The target was a transposase IS116/IS110/IS902 C-terminal domain-containing protein from Bacteroidia.

Target sequence: MSKENYACKSKRLKRQIKDLELSIVEIEQEIERLMQSNATLAHQHKLLCSSDGVGKKVAVKMIVETNTFKDFKNARQFCCHAGVAPFRYDSGTSVRSKSKVSHRADKSIKVLLHLAALSVATRKKDGELREYYARKVAEGKNKMSVLNAVRAKLVLRMFAVIKLN

Starting minibinder: PSLKEQYNYLLAKFLGAYLLRKIRQNEDAIVQIQAAMTDANARESSRRIAAHQARIRENEALVRASPDIEKQFYIIERAL

Backbone model:
């Protein structure tokens, strides 16, 4: 492929990336409008977002999945509910029972929690969870295993901040 | 639709767009490496491309992890 062909392909990709960035901003504004429509949702959302590593989208999904934290007694119950990991990234070894969860538990929470853990682990801003990730990786621990631990810590923190309100 | 259904729809749209953006960013990184490849840097360039390809595969697996995300991903991709 010529250098001219590479330049053309890159220009197209950059245009698409910019379009996607604009779409993401628009979607985030729609989510914000819905969160502000209900005082209980707005209150819990503010509390959750105060926790290190919990962004707006994770907070919304947690409120929705837990029915304003009424449907789960604690983080352990919630983790059991959400417990099926993506097959390819877990290599299948940590999957509890795919057939037992064949009702296709909403996997978007697992995707969102994974991305939140990855963001915390790799962001430039210091924080307890980023320091935890960096320390464990420096000790030689498997990165995916440490990310799974960060994900669990995020869930624990979210339940704790709601309970203490 | 219920409030839960509205949030789930918007979050699936967000994740579809977010993951597609990550894929496109890695694809553009590969194009940049290919455009700058020489005989002298070919081995290192190939290792860098493989790393970006692995990131693309990881993001694609996240798309496939949820039918709701996957549906929005393809709708958004077709509109580009």

Every structure and effect described here came from computation, and none was confirmed by experiment.

The first mutant was Asp39Glu, and of the two, the starting design and this mutant, the better predicted binder was the mutant. The swap lengthened an acidic side chain in a binder loop. Neither version made steady contact with the target, so the contacts did not explain the gain. Glu39 was carried forward in the running best.

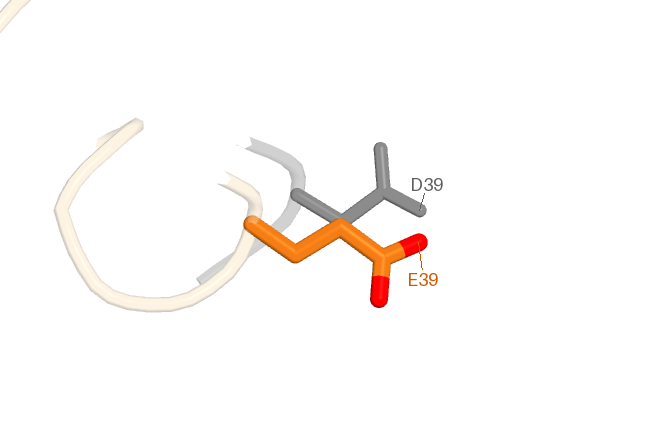
Asp39Glu, with no target residue near enough to draw; in the close-ups, old side chains are gray, new ones orange and target residues blue. Only one of the repeated predictions is pictured each time, with dashes for its possible hydrogen bonds; the text goes by what most predictions agree on, which may be fewer bonds.

Next came Lys13Met + Phe14Tyr + Ala17Phe + Arg24Ser, and predicted binding went down sharply. All four sat on the binder's first helix. Lys13 had rested on target Ile27, Phe14 on Ile24, Glu28 and Lys57, and Ala17 on Ile24, while Arg24 had touched Ile17 and hydrogen-bonded to Gln16. The mutant could not be placed reliably on the target. Crowding at position 17 or the loss of arginine's reach may have contributed, but no swap could be singled out.

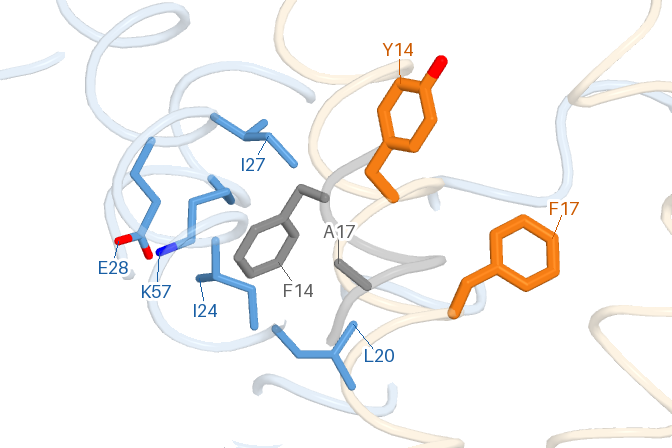
Phe14Tyr and Ala17Phe laid onto the earlier pose, beside target Leu20, Ile24, Ile27, Glu28 and Lys57.

Leu3Arg left the design a far weaker predicted binder. Leu3, near the start of the first helix, had lain against target Leu34, and with arginine there the model found no convincing arrangement of the complex. A charged group was probably a poor partner for this greasy patch.

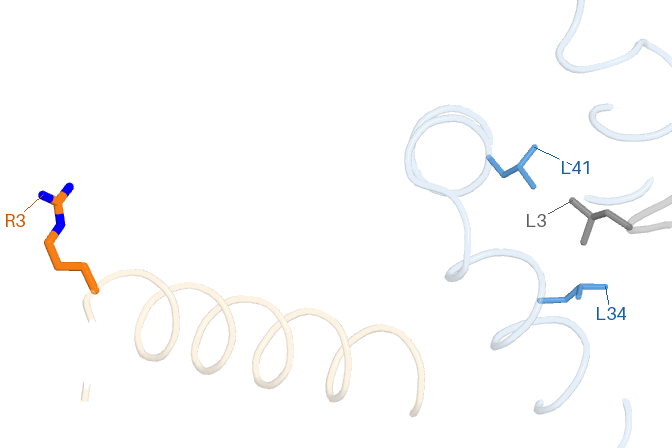
Leu3Arg laid onto the earlier pose, with target Leu34 and Leu41.

Glu27Tyr + Ser66Asp + Ile69Thr + Leu80Ile came out as strongly affinity-lowering in the prediction. On the binder's first helix, Glu27 had touched target Leu13. Loop residue Ser66 had grazed the target's Lys107 and Ser108, Ile69 on the third helix had met Val111, and the terminal Leu80 had covered Gln16 and Leu20. The mutant's placement was too uncertain to read new contacts, and the blame could not be divided.

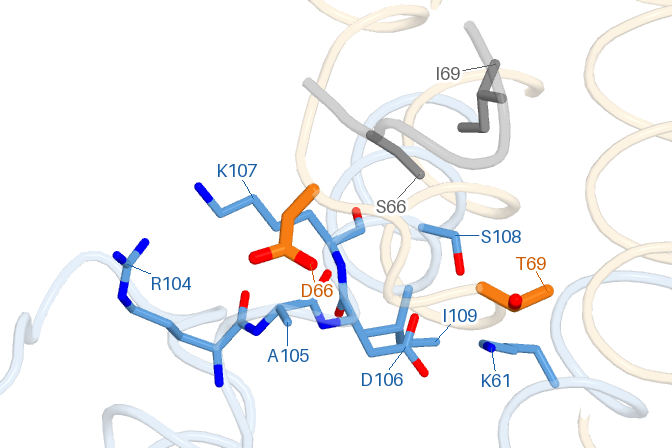
Ser66Asp and Ile69Thr laid onto the earlier pose, near target Lys61 and the stretch from Arg104 to Ile109.

For Gln34Lys, the affinity prediction was an improvement over the running best. Both side chains, far along the first helix, lay against target Tyr6, whose ring could suit lysine's long carbon chain. Elsewhere, binder Leu15 picked up target Val111 and binder Ser66 settled against Ser108, so the benefit may have been indirect. Lys34 was kept.

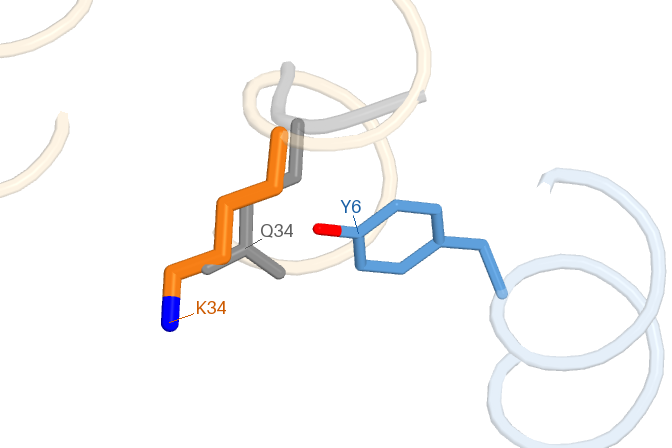
Gln34Lys beside target Tyr6.

Between the running best and Glu60Trp, neither was the better predicted binder. This position on the second helix had no lasting contact with the target as either glutamate or tryptophan. The large ring apparently found nothing to grip, and Glu60 stayed.

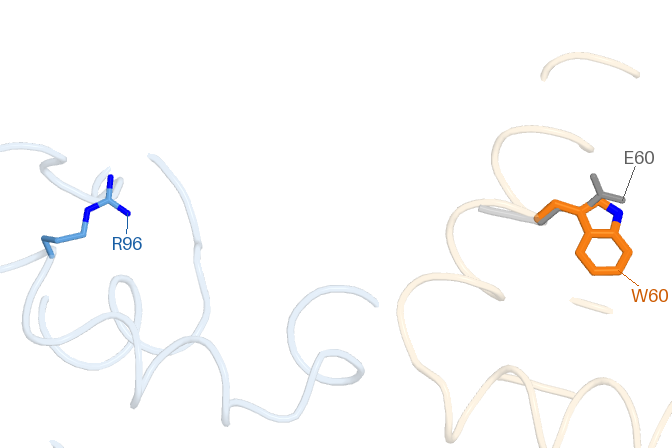
Glu60Trp with target Arg96.

With Leu10Trp, predicted binding went down. Leu10, on the first helix, had sat against target Glu30 and Ile31, and tryptophan reached Ile27 and Leu34 as well. Touching more of the target did not help, perhaps because the rigid ring fitted this surface less comfortably than leucine.

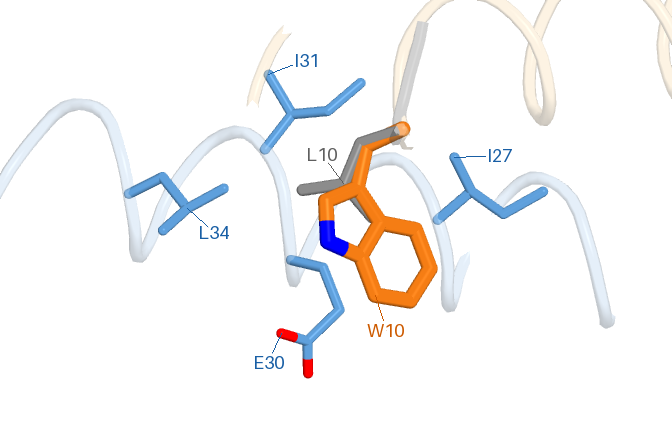
Leu10Trp among target Ile27, Glu30, Ile31 and Leu34.

Lys4Ile made for a weaker binder in the model. Lys4, early in the first helix, had leaned on target Val64, which isoleucine only brushed. Although isoleucine is more hydrophobic, it is shorter and branches near the backbone, so reach seemed to matter more here.

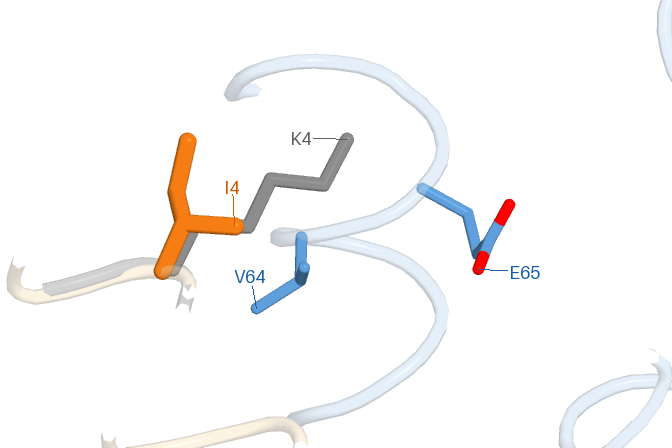
Lys4Ile near target Val64 and Glu65.

Phe14Asn was predicted to preserve affinity. The ring, midway along the first helix, had spanned target Ile24, Glu28 and Lys57. Asparagine kept only Lys57 but formed a hydrogen bond to it. Binder Tyr7, Leu10 and Leu11 gained packing, while binder Gln6 and Leu15 lost some. These changes may have cancelled out, and the running best retained Phe14.

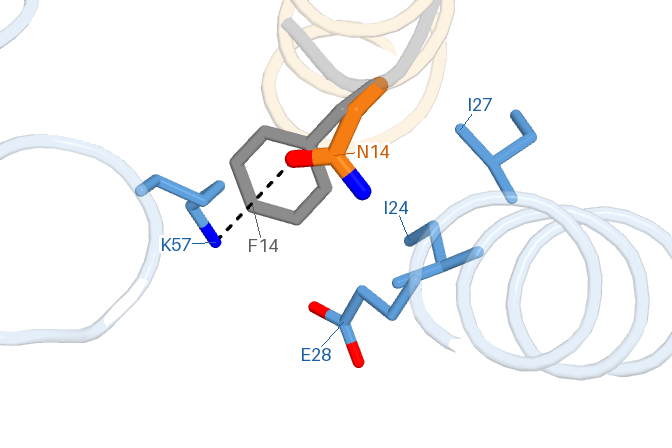
Phe14Asn with target Ile24, Ile27, Glu28 and Lys57.

For Leu10Ala + Glu60Arg + Arg64Gln + Leu80Gln, computed affinity declined from the running best. Ala10 still touched target Glu30 and Ile31, and binder positions 60 and 64 remained without steady partners. Gln80 kept leucine's contacts and added a hydrogen bond to the backbone of target Gln16, while binder Lys13 gained a salt bridge to Glu30. The new polar links may not have repaid the removal of two leucines, though the swaps were not separated.

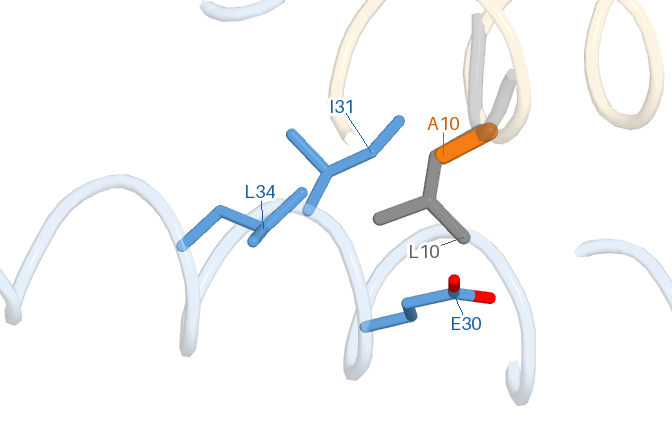
Leu10Ala facing target Glu30, Ile31 and Leu34.

Of the running best and Leu19Phe + Val31Ala + Glu60Asp + Arg64Glu, the better predicted binder was the running best, by a wide margin. On the first helix, Leu19 had only skimmed target Leu115, whereas Val31 had nestled against Tyr6, Lys9 and Ser10. The two second-helix positions had no regular partners. No dependable complex emerged. Trimming Val31 could have loosened that end of the interface, but this remained a guess.

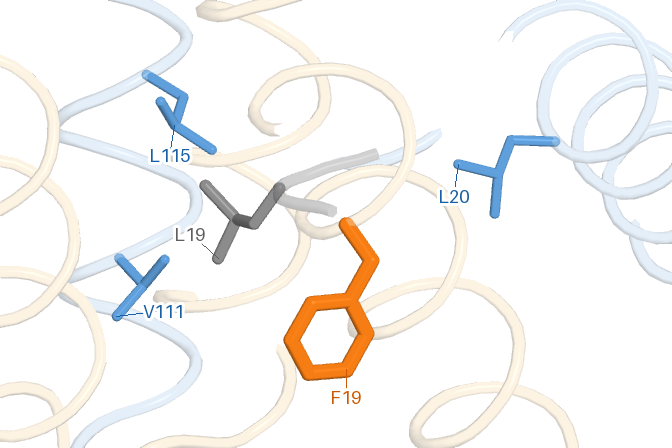
Leu19Phe laid onto the earlier pose, with target Leu20, Val111 and Leu115.

With Glu27Lys + Leu62Glu + Arg64Lys + Tyr74Arg, modelled binding fell steeply. Binder position 27 kept its contact with target Leu13, and positions 64 and 74 had no steady contact before or after. The clearest change was on the second helix, where Leu62 had pressed against target Val111, His114 and Leu115, and glutamate hardly reached them. A charge on this largely hydrophobic patch was a plausible cause, though it was not tested alone.

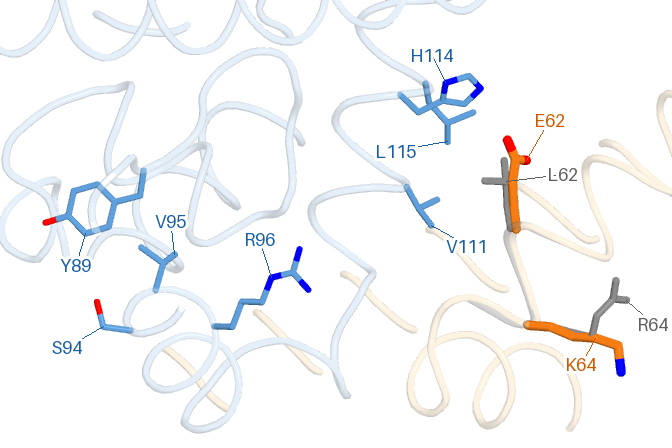
Leu62Glu and Arg64Lys, with target residues including Arg96, Val111, His114 and Leu115.

Arg64Lys by itself left an equally good predicted binder. The swap preserved the positive charge on the second helix, and neither side chain engaged the target consistently. That suggested the previous mutant's loss arose from its other swaps. Arg64 stayed.

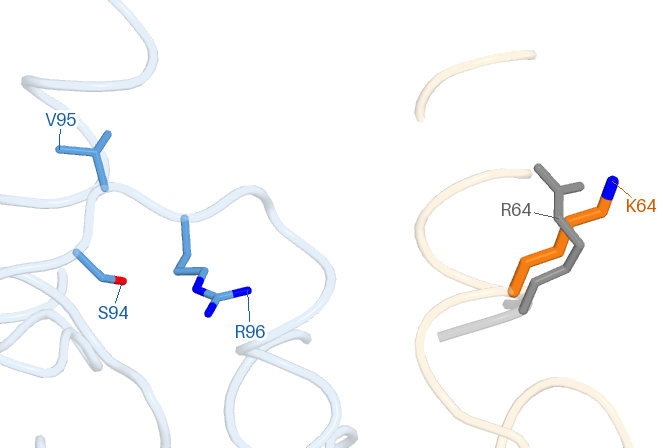
Arg64Lys near target Ser94, Val95 and Arg96.

Leu20Thr was computed to lower affinity greatly. The binder's Leu20, on the first helix, had met the target's own Leu20, and the shorter, polar threonine lost that contact. The whole binder shifted: its Tyr7 gave up hydrogen bonds to the backbone of target Leu34 and Met35, and its Leu3 moved onto Ile63 and Val64. The leucine pair seemed to help hold the long helix in register.

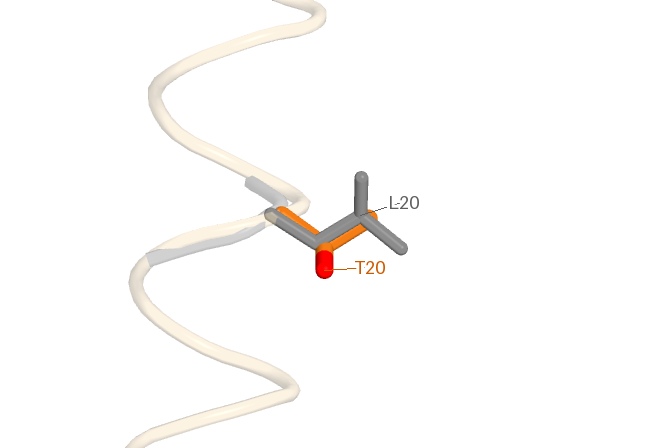
Leu20Thr with the old binder laid onto the new pose and no target residue near enough to draw.

For Tyr7Leu + Leu19Phe + Gln53Leu + Ala65Ser, predicted affinity improved over the running best. On the first helix, Leu7 gave up tyrosine's backbone hydrogen bonds and its contact with target Leu41, but still packed against Leu34, Met35, Val60 and Val64. Phe19 lay on target Val111 and Leu115, where leucine had merely grazed Leu115, while binder Leu62 let go of both. On the second helix, position 53 stayed clear of the target and position 65 remained marginal.

Better hydrophobic fit may have accounted for the gain, but no swap earned individual credit. Phe19 had also appeared in a much poorer mutant, so its companions evidently mattered. All four swaps were carried forward.

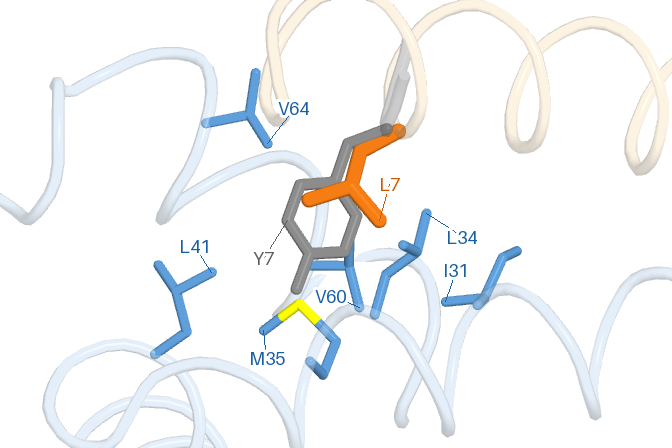
Tyr7Leu among target Ile31, Leu34, Met35, Leu41, Val60 and Val64.

Between the running best and Arg24Tyr, the prediction heavily favored the running best. Arg24, on the first helix, had stretched across target Leu13 and Ile17 and hydrogen-bonded to Gln16. Tyrosine touched Gln16, Ile17 and Leu20 but lost the bond and the contact with Leu13. Binder Phe14, Leu62 and Ser66 also shed contacts, while Leu11, Leu15 and Arg21 gained some. Arginine's flexible stem and polar tip seemed to suit this mixed surface better than a ring.

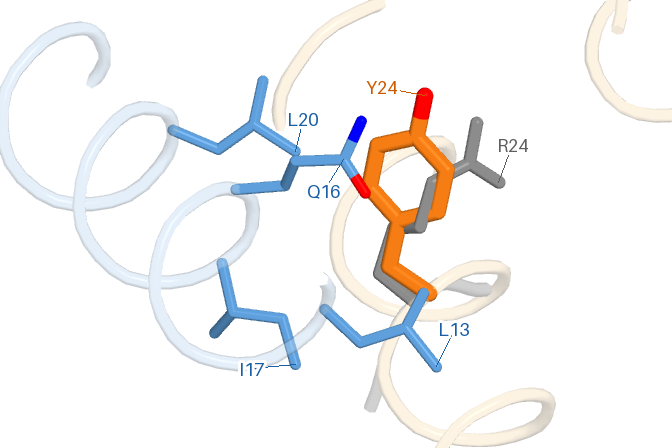
Arg24Tyr with target Leu13, Gln16, Ile17 and Leu20.

The best design overall therefore carried Tyr7Leu + Leu19Phe + Gln34Lys + Asp39Glu + Gln53Leu + Ala65Ser. It was predicted to bind far better than the starting design, with a confidently modelled interface.

Final sequence: PSLKEQLNYLLAKFLGAYFLRKIRQNEDAIVQIKAAMTEANARESSRRIAAHLARIRENEALVRSSPDIEKQFYIIERAL

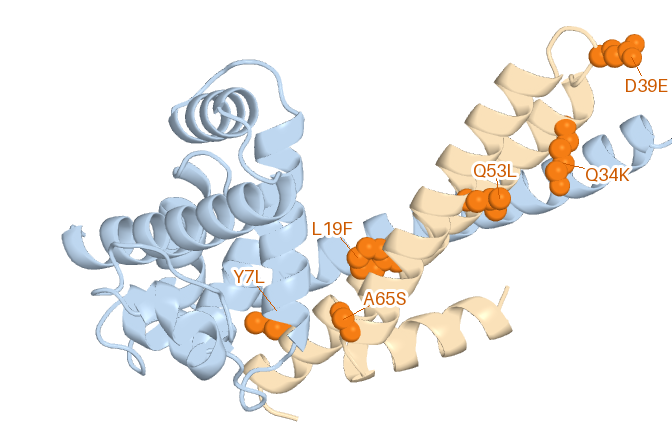
The final complex, with the target pale blue, the binder pale orange and the side chains that differ from the start as orange spheres.

Taken together, the predictions favored a long first helix laying hydrophobic side chains along the target. Single swaps supported leucine at binder position 3 against target Leu34, at position 10 against Ile31, and at position 20 against Leu20. They also favored long, positively charged side chains at binder position 4 by target Val64, position 24 by Gln16 and Ile17, and position 34 by Tyr6. Combined swaps gave weaker support for nonpolar residues at binder positions 7, 19, 31 and 62. The binder's Asn8, Asp28 and Gln32 supplied polar links but were never varied, while positions 14, 60 and 64 each tolerated a substitution.

The predictions argued against a charge at binder position 3 and probably 62, a small polar residue at 20, a short branched one at 4, and bulky rings at 10 or 24. What this target appeared to reward was side chains of the right length and shape, since extra contacts alone did not ensure better predicted binding.